Recognition of the SGT1 homolog by a helical minibinder

The target is a segment of the amniote protein SGT1 homolog, a co-chaperone of Hsp90.

Target sequence: MAAALDLARPRFPDSDVEQDPGAAAQELTVAMEQKPDDAEYYCQRAYAHILLQNYWDAVADAKKSLELNPNNATAFLRKGYVTI

Starting binder, 65 residues: SLDELADEFAEAADEDEEEFKRRLQEIIAELRRKGGDAEAQREIHRFLYRMMGRMLERELARRAQ

Predicted complex (target, then binder):
Amino acid sequence: MAAALDLARPRFPDSDVEQDPGAAAQELTVAMEQKPDDAEYYCQRAYAHILLQNYWDAVADAKKSLELNPNNATAFLRKGYVTI
Amino acid sequence: SLDELADEFAEAADEDEEEFKRRLQEIIAELRRKGGDAEAQREIHRFLYRMMGRMLERELARRAQ
């Protein structure tokens, strides 16, 4: 608890997720234990799950992110839509 | 069309989550059976991103009220 308050919350840029989506999803799940309302973590885990072809899990995380903060989800979806 | 189906799924996502999940998994499985791995992946990604984009639009519209 104190260590999390003393540090900037962990970030998971697209490049880190792309390099190892399995590890990123695991780390994002741990980060969510400290910040369960952080919409960005759900966006990034959704992206990790898409890369892992865990498509239902990806949709579930994206839906949660939209409910928490649609603005974060907008950036994520625009990136995915463009690259497809 | 797959695009029309994605739009329908986005509208349904708020009504019955268990049925939505079941139907989504069925569509994904069907797309995987139809094509080669790369083609199936592109179609699945197009479907998912279109559906999720429509879900976002619906959420933004709700908040603007």

The site is mostly helical. Target Tyr55, Trp56 and Val59 face the binder's second helix, while its third helix follows a largely nonpolar strip that includes target Ile50, Ala62, Leu66, Pro70 and Leu77. The structures and effects on binding are all a model's predictions, presumably reasonable but never measured.

Each trial makes substitutions in the binder and is compared with the baseline, the best design so far. Substitutions are carried forward only where stated.

Trial 1. Leu24→Ala changes a second-helix residue resting on target Trp56 and Val59, and Leu56→Tyr a third-helix residue among target Leu66, Pro70, Thr74 and Leu77. Predicted affinity shows a steep decline from the baseline. No reliable bound arrangement emerges. Alanine may leave a gap in one patch while tyrosine crowds the other.

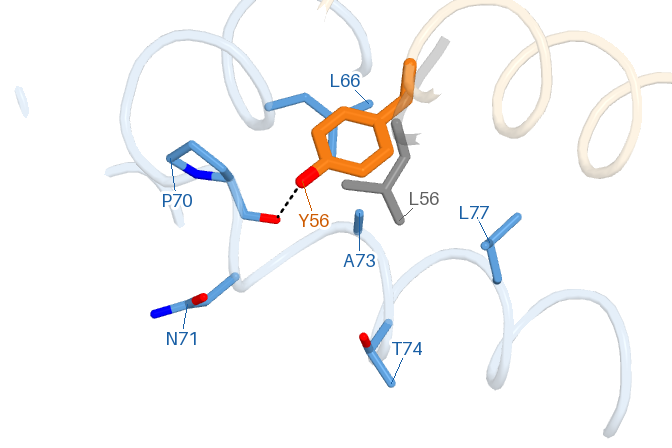
Binder Leu56→Tyr near target Leu66, Pro70, Thr74 and Leu77, with the old side chain gray, the new one orange and target residues blue. Throughout, dashed lines are the polar contacts of just the one model drawn; only those that persist from model to model count as bonds in the text.

Trial 2. Gln25→Leu and Arg32→Tyr alter the second helix. The glutamine grazes target Trp56, while the arginine lies against target Tyr55 and hydrogen-bonds to the backbone of target Gln53. The variant is predicted to associate far less readily than the baseline. Its placement is uncertain, perhaps because tyrosine cannot reproduce arginine's flexible reach to the backbone.

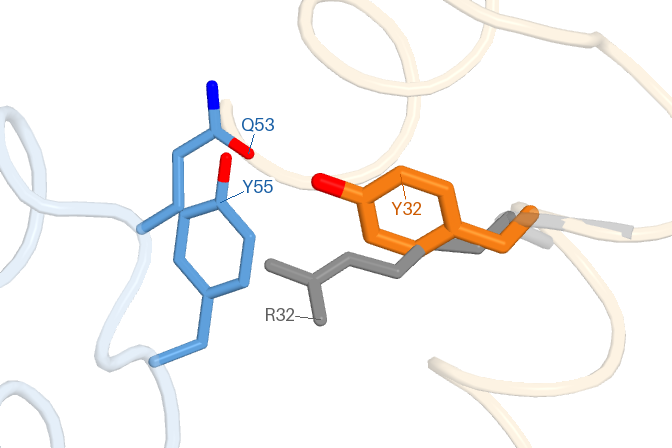
Binder Arg32→Tyr, superimposed on the baseline pose, beside target Gln53 and Tyr55.

Trial 3. Lys21→Arg and Leu24→Phe, in the second helix, accompany Met52→Leu in the third. The lysine touches target Trp56, the leucine target Trp56 and Val59, and the methionine target Val59, Ala62 and Leu77. Incorporating the three is expected to boost affinity, and they enter the baseline. Binder Arg21 stays on target Trp56, the phenylalanine adds target Tyr55, and the new leucine keeps target Ala62 and Leu77. Binder Leu48 shifts from target Tyr55 to Ile50. A ring that meets both target aromatics plausibly helps, though the credit cannot be divided.

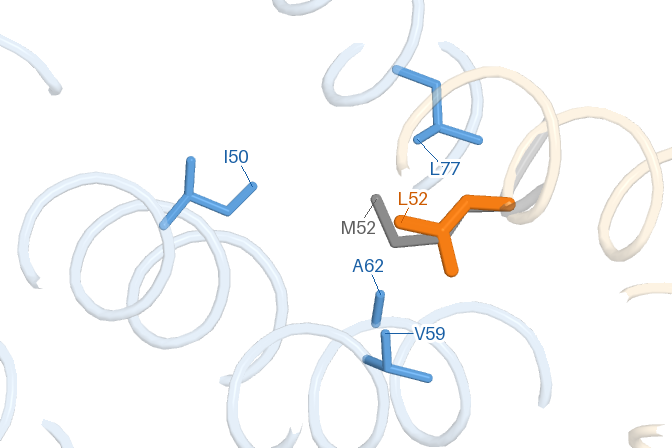
Binder Met52→Leu among target Ile50, Val59, Ala62 and Leu77.

Trial 4. Arg21→Asn changes a partner of target Trp56. In the third helix, His45→Tyr replaces a contact with target Ile50, Tyr55 and Ile84, and Met55→Tyr one with target Lys63. Following these substitutions, modelled binding is much weaker. Binder Tyr55 adds target Leu66, but binder Tyr45 loses target Tyr55, and the asparagine hardly reaches target Trp56. Binder Phe24 leaves target Trp56 and Val59, and binder Arg32 loses its hydrogen bond, suggesting that the second helix sits less well.

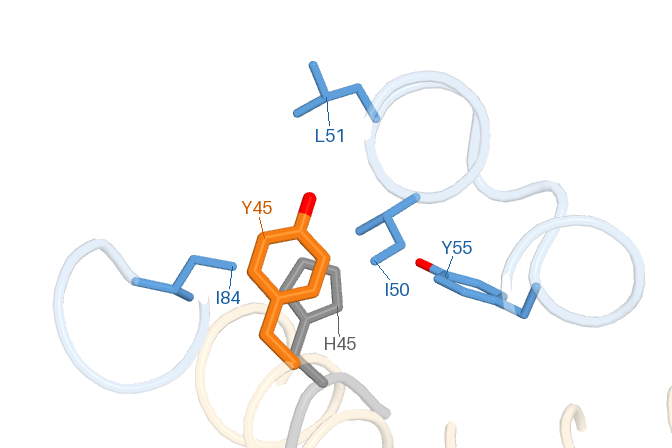
Binder His45→Tyr with target Ile50, Leu51, Tyr55 and Ile84.

Trial 5. Glu17→Asp and Arg21→Ser shorten two second-helix side chains lying on target Trp56, while Glu59→Asp shortens a third-helix residue that skims target Leu66 and Pro70. Computed affinity declines from the baseline. Binder Asp59 remains marginal, and neither binder Asp17 nor Ser21 holds a steady contact. Uncovering the tryptophan's broad ring is the likely cost.

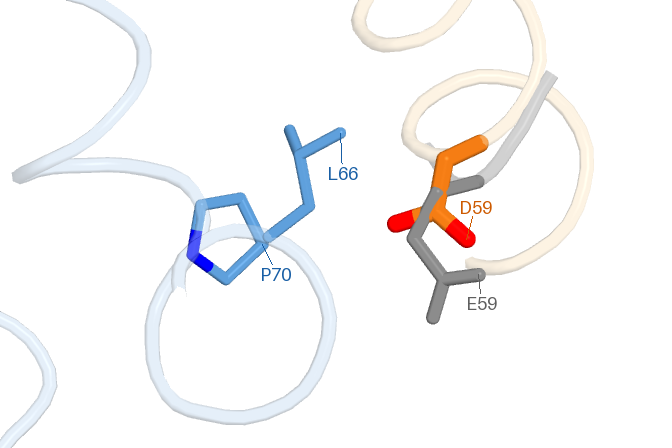
Binder Glu59→Asp beside target Leu66 and Pro70.

Trial 6. Arg21→Glu reverses a charge next to target Trp56, and Phe24→Leu replaces the ring touching target Tyr55, Trp56 and Val59. This variant is expected to associate much less readily than the baseline. It has no dependable pose. Since the starting binder docks with leucine at 24, suspicion falls on the glutamate, alone or together with the missing ring.

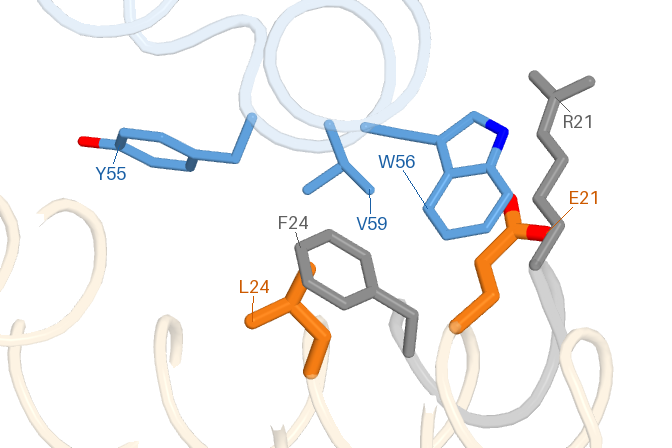
Binder Phe24→Leu and Arg21→Glu with target Tyr55, Trp56 and Val59.

Trial 7. His45→Glu, Leu52→Met and Leu60→Arg run along the third helix. The histidine meets target Ile50, Tyr55 and Ile84, the first leucine target Ala62 and Leu77, and the second target Pro70. Incorporating them is predicted to reduce affinity. The methionine adds target Phe76, but the glutamate retains only target Ile50 and the arginine scarcely meets the proline. Placing charges against nonpolar surface probably outweighs any added packing.

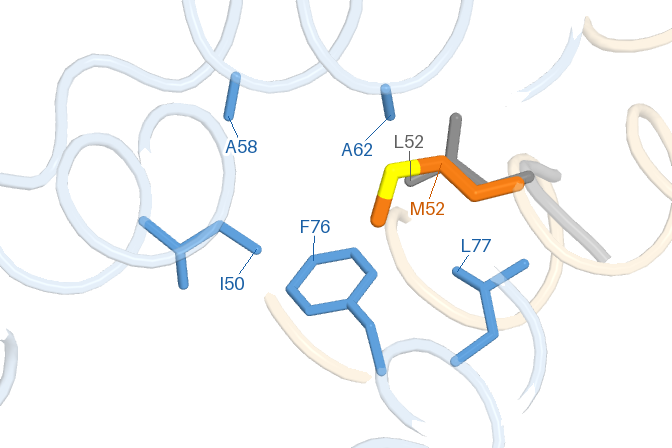
Binder Leu52→Met among target Ile50, Ala62, Phe76 and Leu77.

Trial 8. Arg21→Asp and Leu60→Lys replace residues resting on target Trp56 and Pro70, respectively. After these substitutions, the design is predicted to bind far more weakly. Both contacts persist, and the lysine even hydrogen-bonds to target Thr74, although the backbone of binder Ala13 loses its bond to target Lys63. The contacts hardly explain so large an effect. An acid at binder position 21 may suit the tryptophan's electron-rich ring poorly.

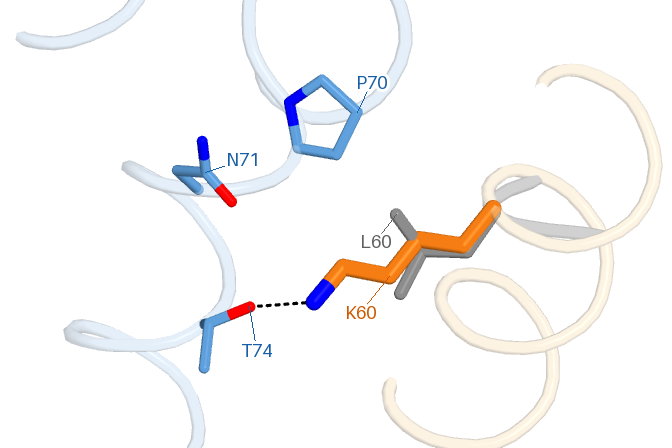
Binder Leu60→Lys near target Pro70, Asn71 and Thr74.

Trial 9. Arg21→Ala and Phe24→Leu trim the cover over target Tyr55, Trp56 and Val59, while Leu52→Met changes a partner of target Ala62 and Leu77. Predicted affinity falls sharply from the baseline. No trustworthy complex is obtained. The variant differs from the starting binder only in having alanine for lysine at 21, which suggests that a long side chain matters there, at least in that background.

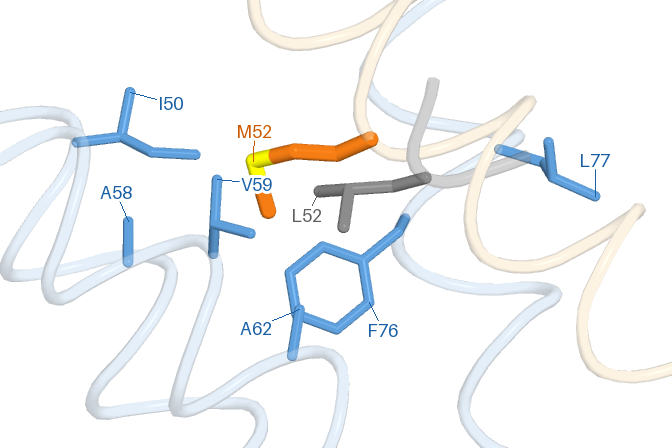
Binder Leu52→Met with target Val59, Ala62, Phe76 and Leu77.

Trial 10. Met51→Trp, Leu52→Ile and Glu59→Phe reshape the third helix. The methionine touches target Val59, the leucine target Ala62 and Leu77, and the glutamate, faintly, target Leu66 and Pro70. The modelled variant associates far less readily than the baseline. Yet the tryptophan adds target Trp56, the isoleucine adds target Phe76, and the phenylalanine settles on target Leu66 and Pro70. Binder Asp14 also pairs with target Lys63. Against this, binder Ala13 and Arg32 lose their hydrogen bonds and binder Phe24 leaves target Val59, so the extra bulk may displace more valuable interactions.

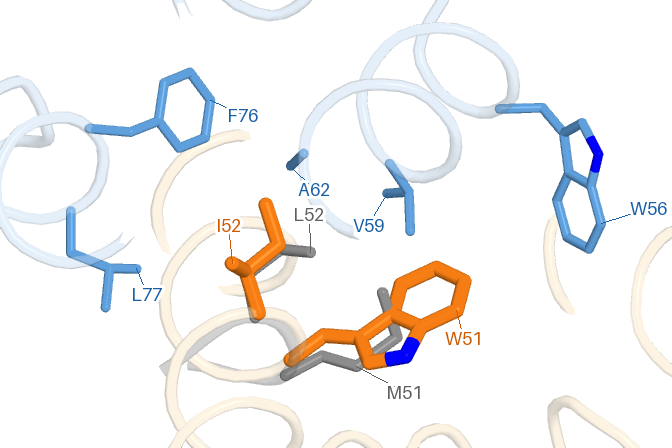
Binder Leu52→Ile and Met51→Trp with target Trp56, Val59, Ala62, Phe76 and Leu77.

Trial 11. Phe9→Leu changes a first-helix residue with no lasting target contact, and Glu17→Asp shortens a neighbor of target Trp56. Incorporating the pair is predicted to raise affinity, and both join the baseline. Binder Asp17 forms a salt bridge with target Lys63, and binder Leu56 gains target Ala73. The charge pair is a plausible cause, though the leucine may act through the binder's fold. The same aspartate makes no bridge in trial 5, so its value seems to depend on its surroundings.

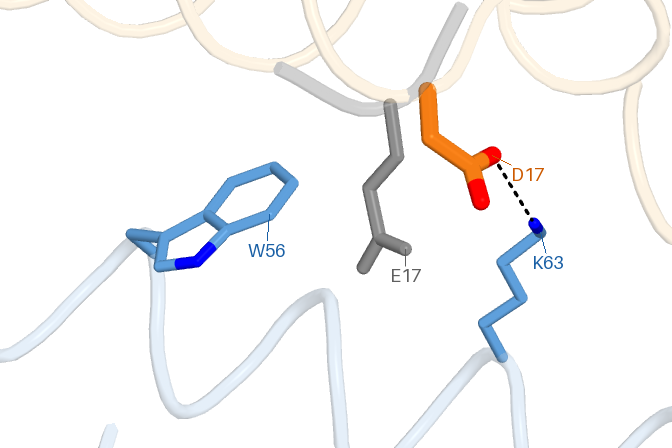
Binder Glu17→Asp beside target Trp56 and Lys63.

Trial 12. Arg21→Lys, at target Trp56, comes with Gln41→Phe and Ile44→Ala in the third helix. The glutamine brushes target Gln53 and Tyr55, and the isoleucine rests on that tyrosine. Following these substitutions, binding is expected to be weaker. The lysine and alanine keep their partners, the phenylalanine meets target Gln53, and binder Ile28 reaches target Tyr55, but binder Ala13 loses its hydrogen bond. Smaller side chains may cover the two target aromatics less fully.

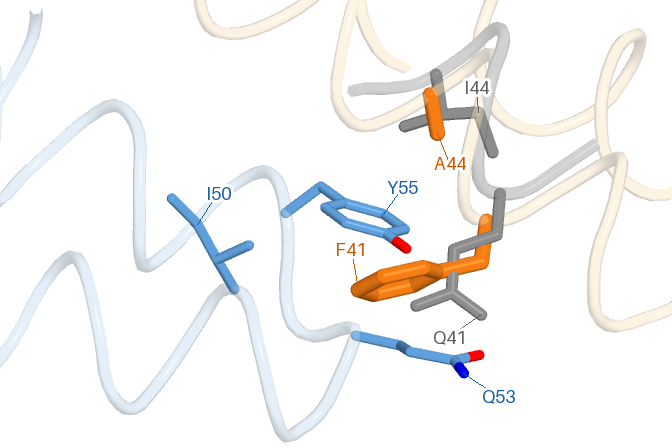
Binder Gln41→Phe and Ile44→Ala with target Ile50, Gln53 and Tyr55.

Trial 13. Gln41→Glu alters a glancing contact with target Gln53 and Tyr55, and Leu56→Ala a residue surrounded by target Leu66, Pro70, Ala73, Thr74 and Leu77. Computed affinity drops below the baseline. The glutamate stays peripheral, while the alanine reaches only target Leu66 and Ala73. Binder Tyr49 gains target Lys79, but both it and binder Leu52 lose target Leu77. The leucine at 56 probably seats this whole stretch of helix.

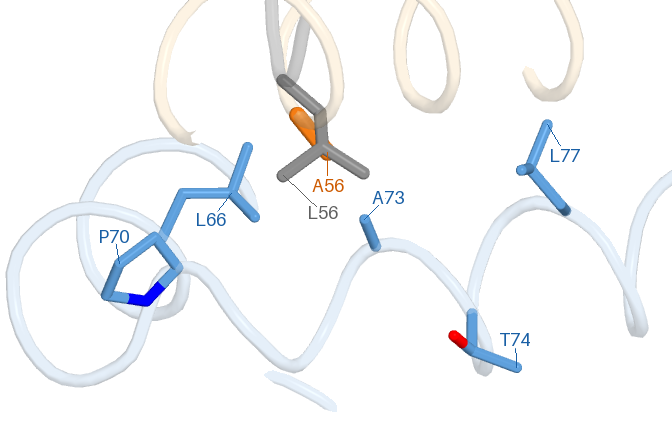
Binder Leu56→Ala among target Leu66, Pro70, Ala73, Thr74 and Leu77.

Trial 14. Ile44→Val, Gly53→His and Leu56→Pro all lie in the third helix. The isoleucine touches target Tyr55, the glycine lies just within reach of target Leu77, and the leucine fills the patch around target Pro70 and Leu77. The variant is predicted to associate much less readily than the baseline. It cannot be placed with confidence. Proline lacks the amide hydrogen that a helix needs and is the likeliest culprit, though it is not tested alone.

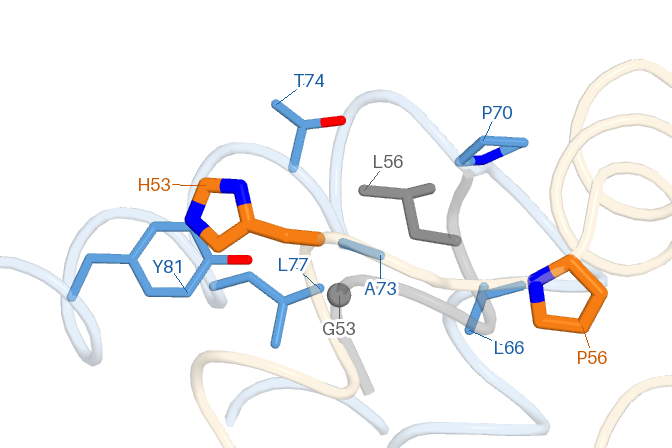
Binder Leu56→Pro and Gly53→His, superimposed on the baseline pose, near target Leu66, Pro70, Leu77 and Tyr81.

Trial 15. Arg21→Ala shortens the side chain on target Trp56, and Gly53→Arg adds one at the edge of target Leu77. Incorporating both is expected to lower affinity. The alanine still touches the tryptophan, and the new arginine only skims target Leu77 and Tyr81. A methyl group is probably a poor replacement for a long cationic side chain against an aromatic ring.

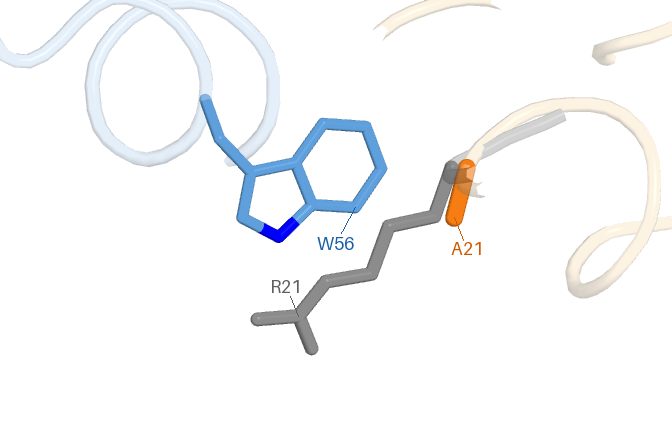
Binder Arg21→Ala beside target Trp56.

Trial 16. Leu52→Ala changes the contact with target Ala62 and Leu77. Arg63→Ile, near the end of the third helix, replaces a residue that lies on target Pro70 and hydrogen-bonds to the backbone of target Glu67. With these substitutions, predicted binding is far weaker. Both new side chains make only faint contact, the hydrogen bond disappears, and binder Leu48 moves from target Ile50 to Tyr55. The helix appears to lose support at both its middle and its end.

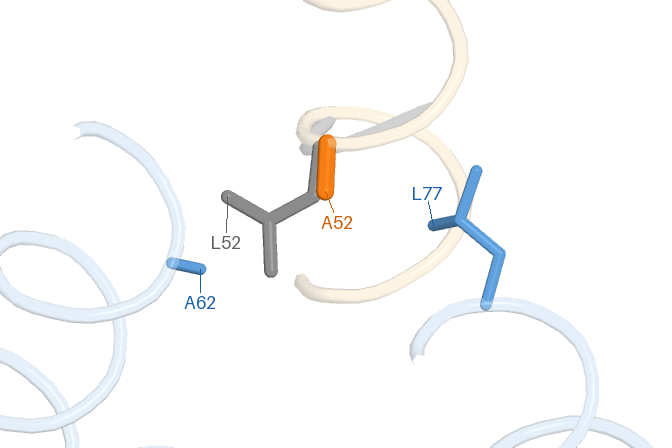
Binder Leu52→Ala with target Ala62 and Leu77.

The best design is that of trial 11, carrying Phe9→Leu, Glu17→Asp, Lys21→Arg, Leu24→Phe and Met52→Leu. It is predicted to bind far better than the starting binder, and its interface is modelled with confidence.

Final sequence: SLDELADELAEAADEDDEEFRRRFQEIIAELRRKGGDAEAQREIHRFLYRMLGRMLERELARRAQ

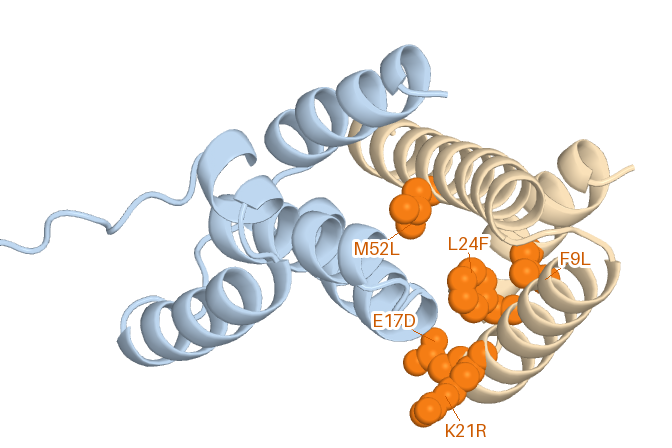
The final complex, with the target pale blue, the binder pale orange and side chains that differ from the start as orange spheres.

The predictions favor a binder that covers two nonpolar regions, although the grouped substitutions leave individual preferences as inferences. Over target Tyr55, Trp56 and Val59, they favor a long cation such as arginine at binder position 21 and an aromatic ring at 24, supported by binder Phe20, Ile44 and Met51. Along the strip from target Ile50 to Pro70, they favor rings at binder His45 and Tyr49 and leucines at binder positions 48, 52, 56 and 60. Polar contacts frame this packing: binder Asp17 and the Ala13 backbone engage target Lys63, while binder Arg32 and Arg63 reach the backbones of target Gln53 and Glu67. Designs are predicted to fare worse with short or acidic residues at binder position 21, alanine at 24, 52 or 56, charges at 45 or 60, or either backbone-binding arginine replaced. The same holds for proline or additional bulky rings in the third helix, even when those rings make new contacts.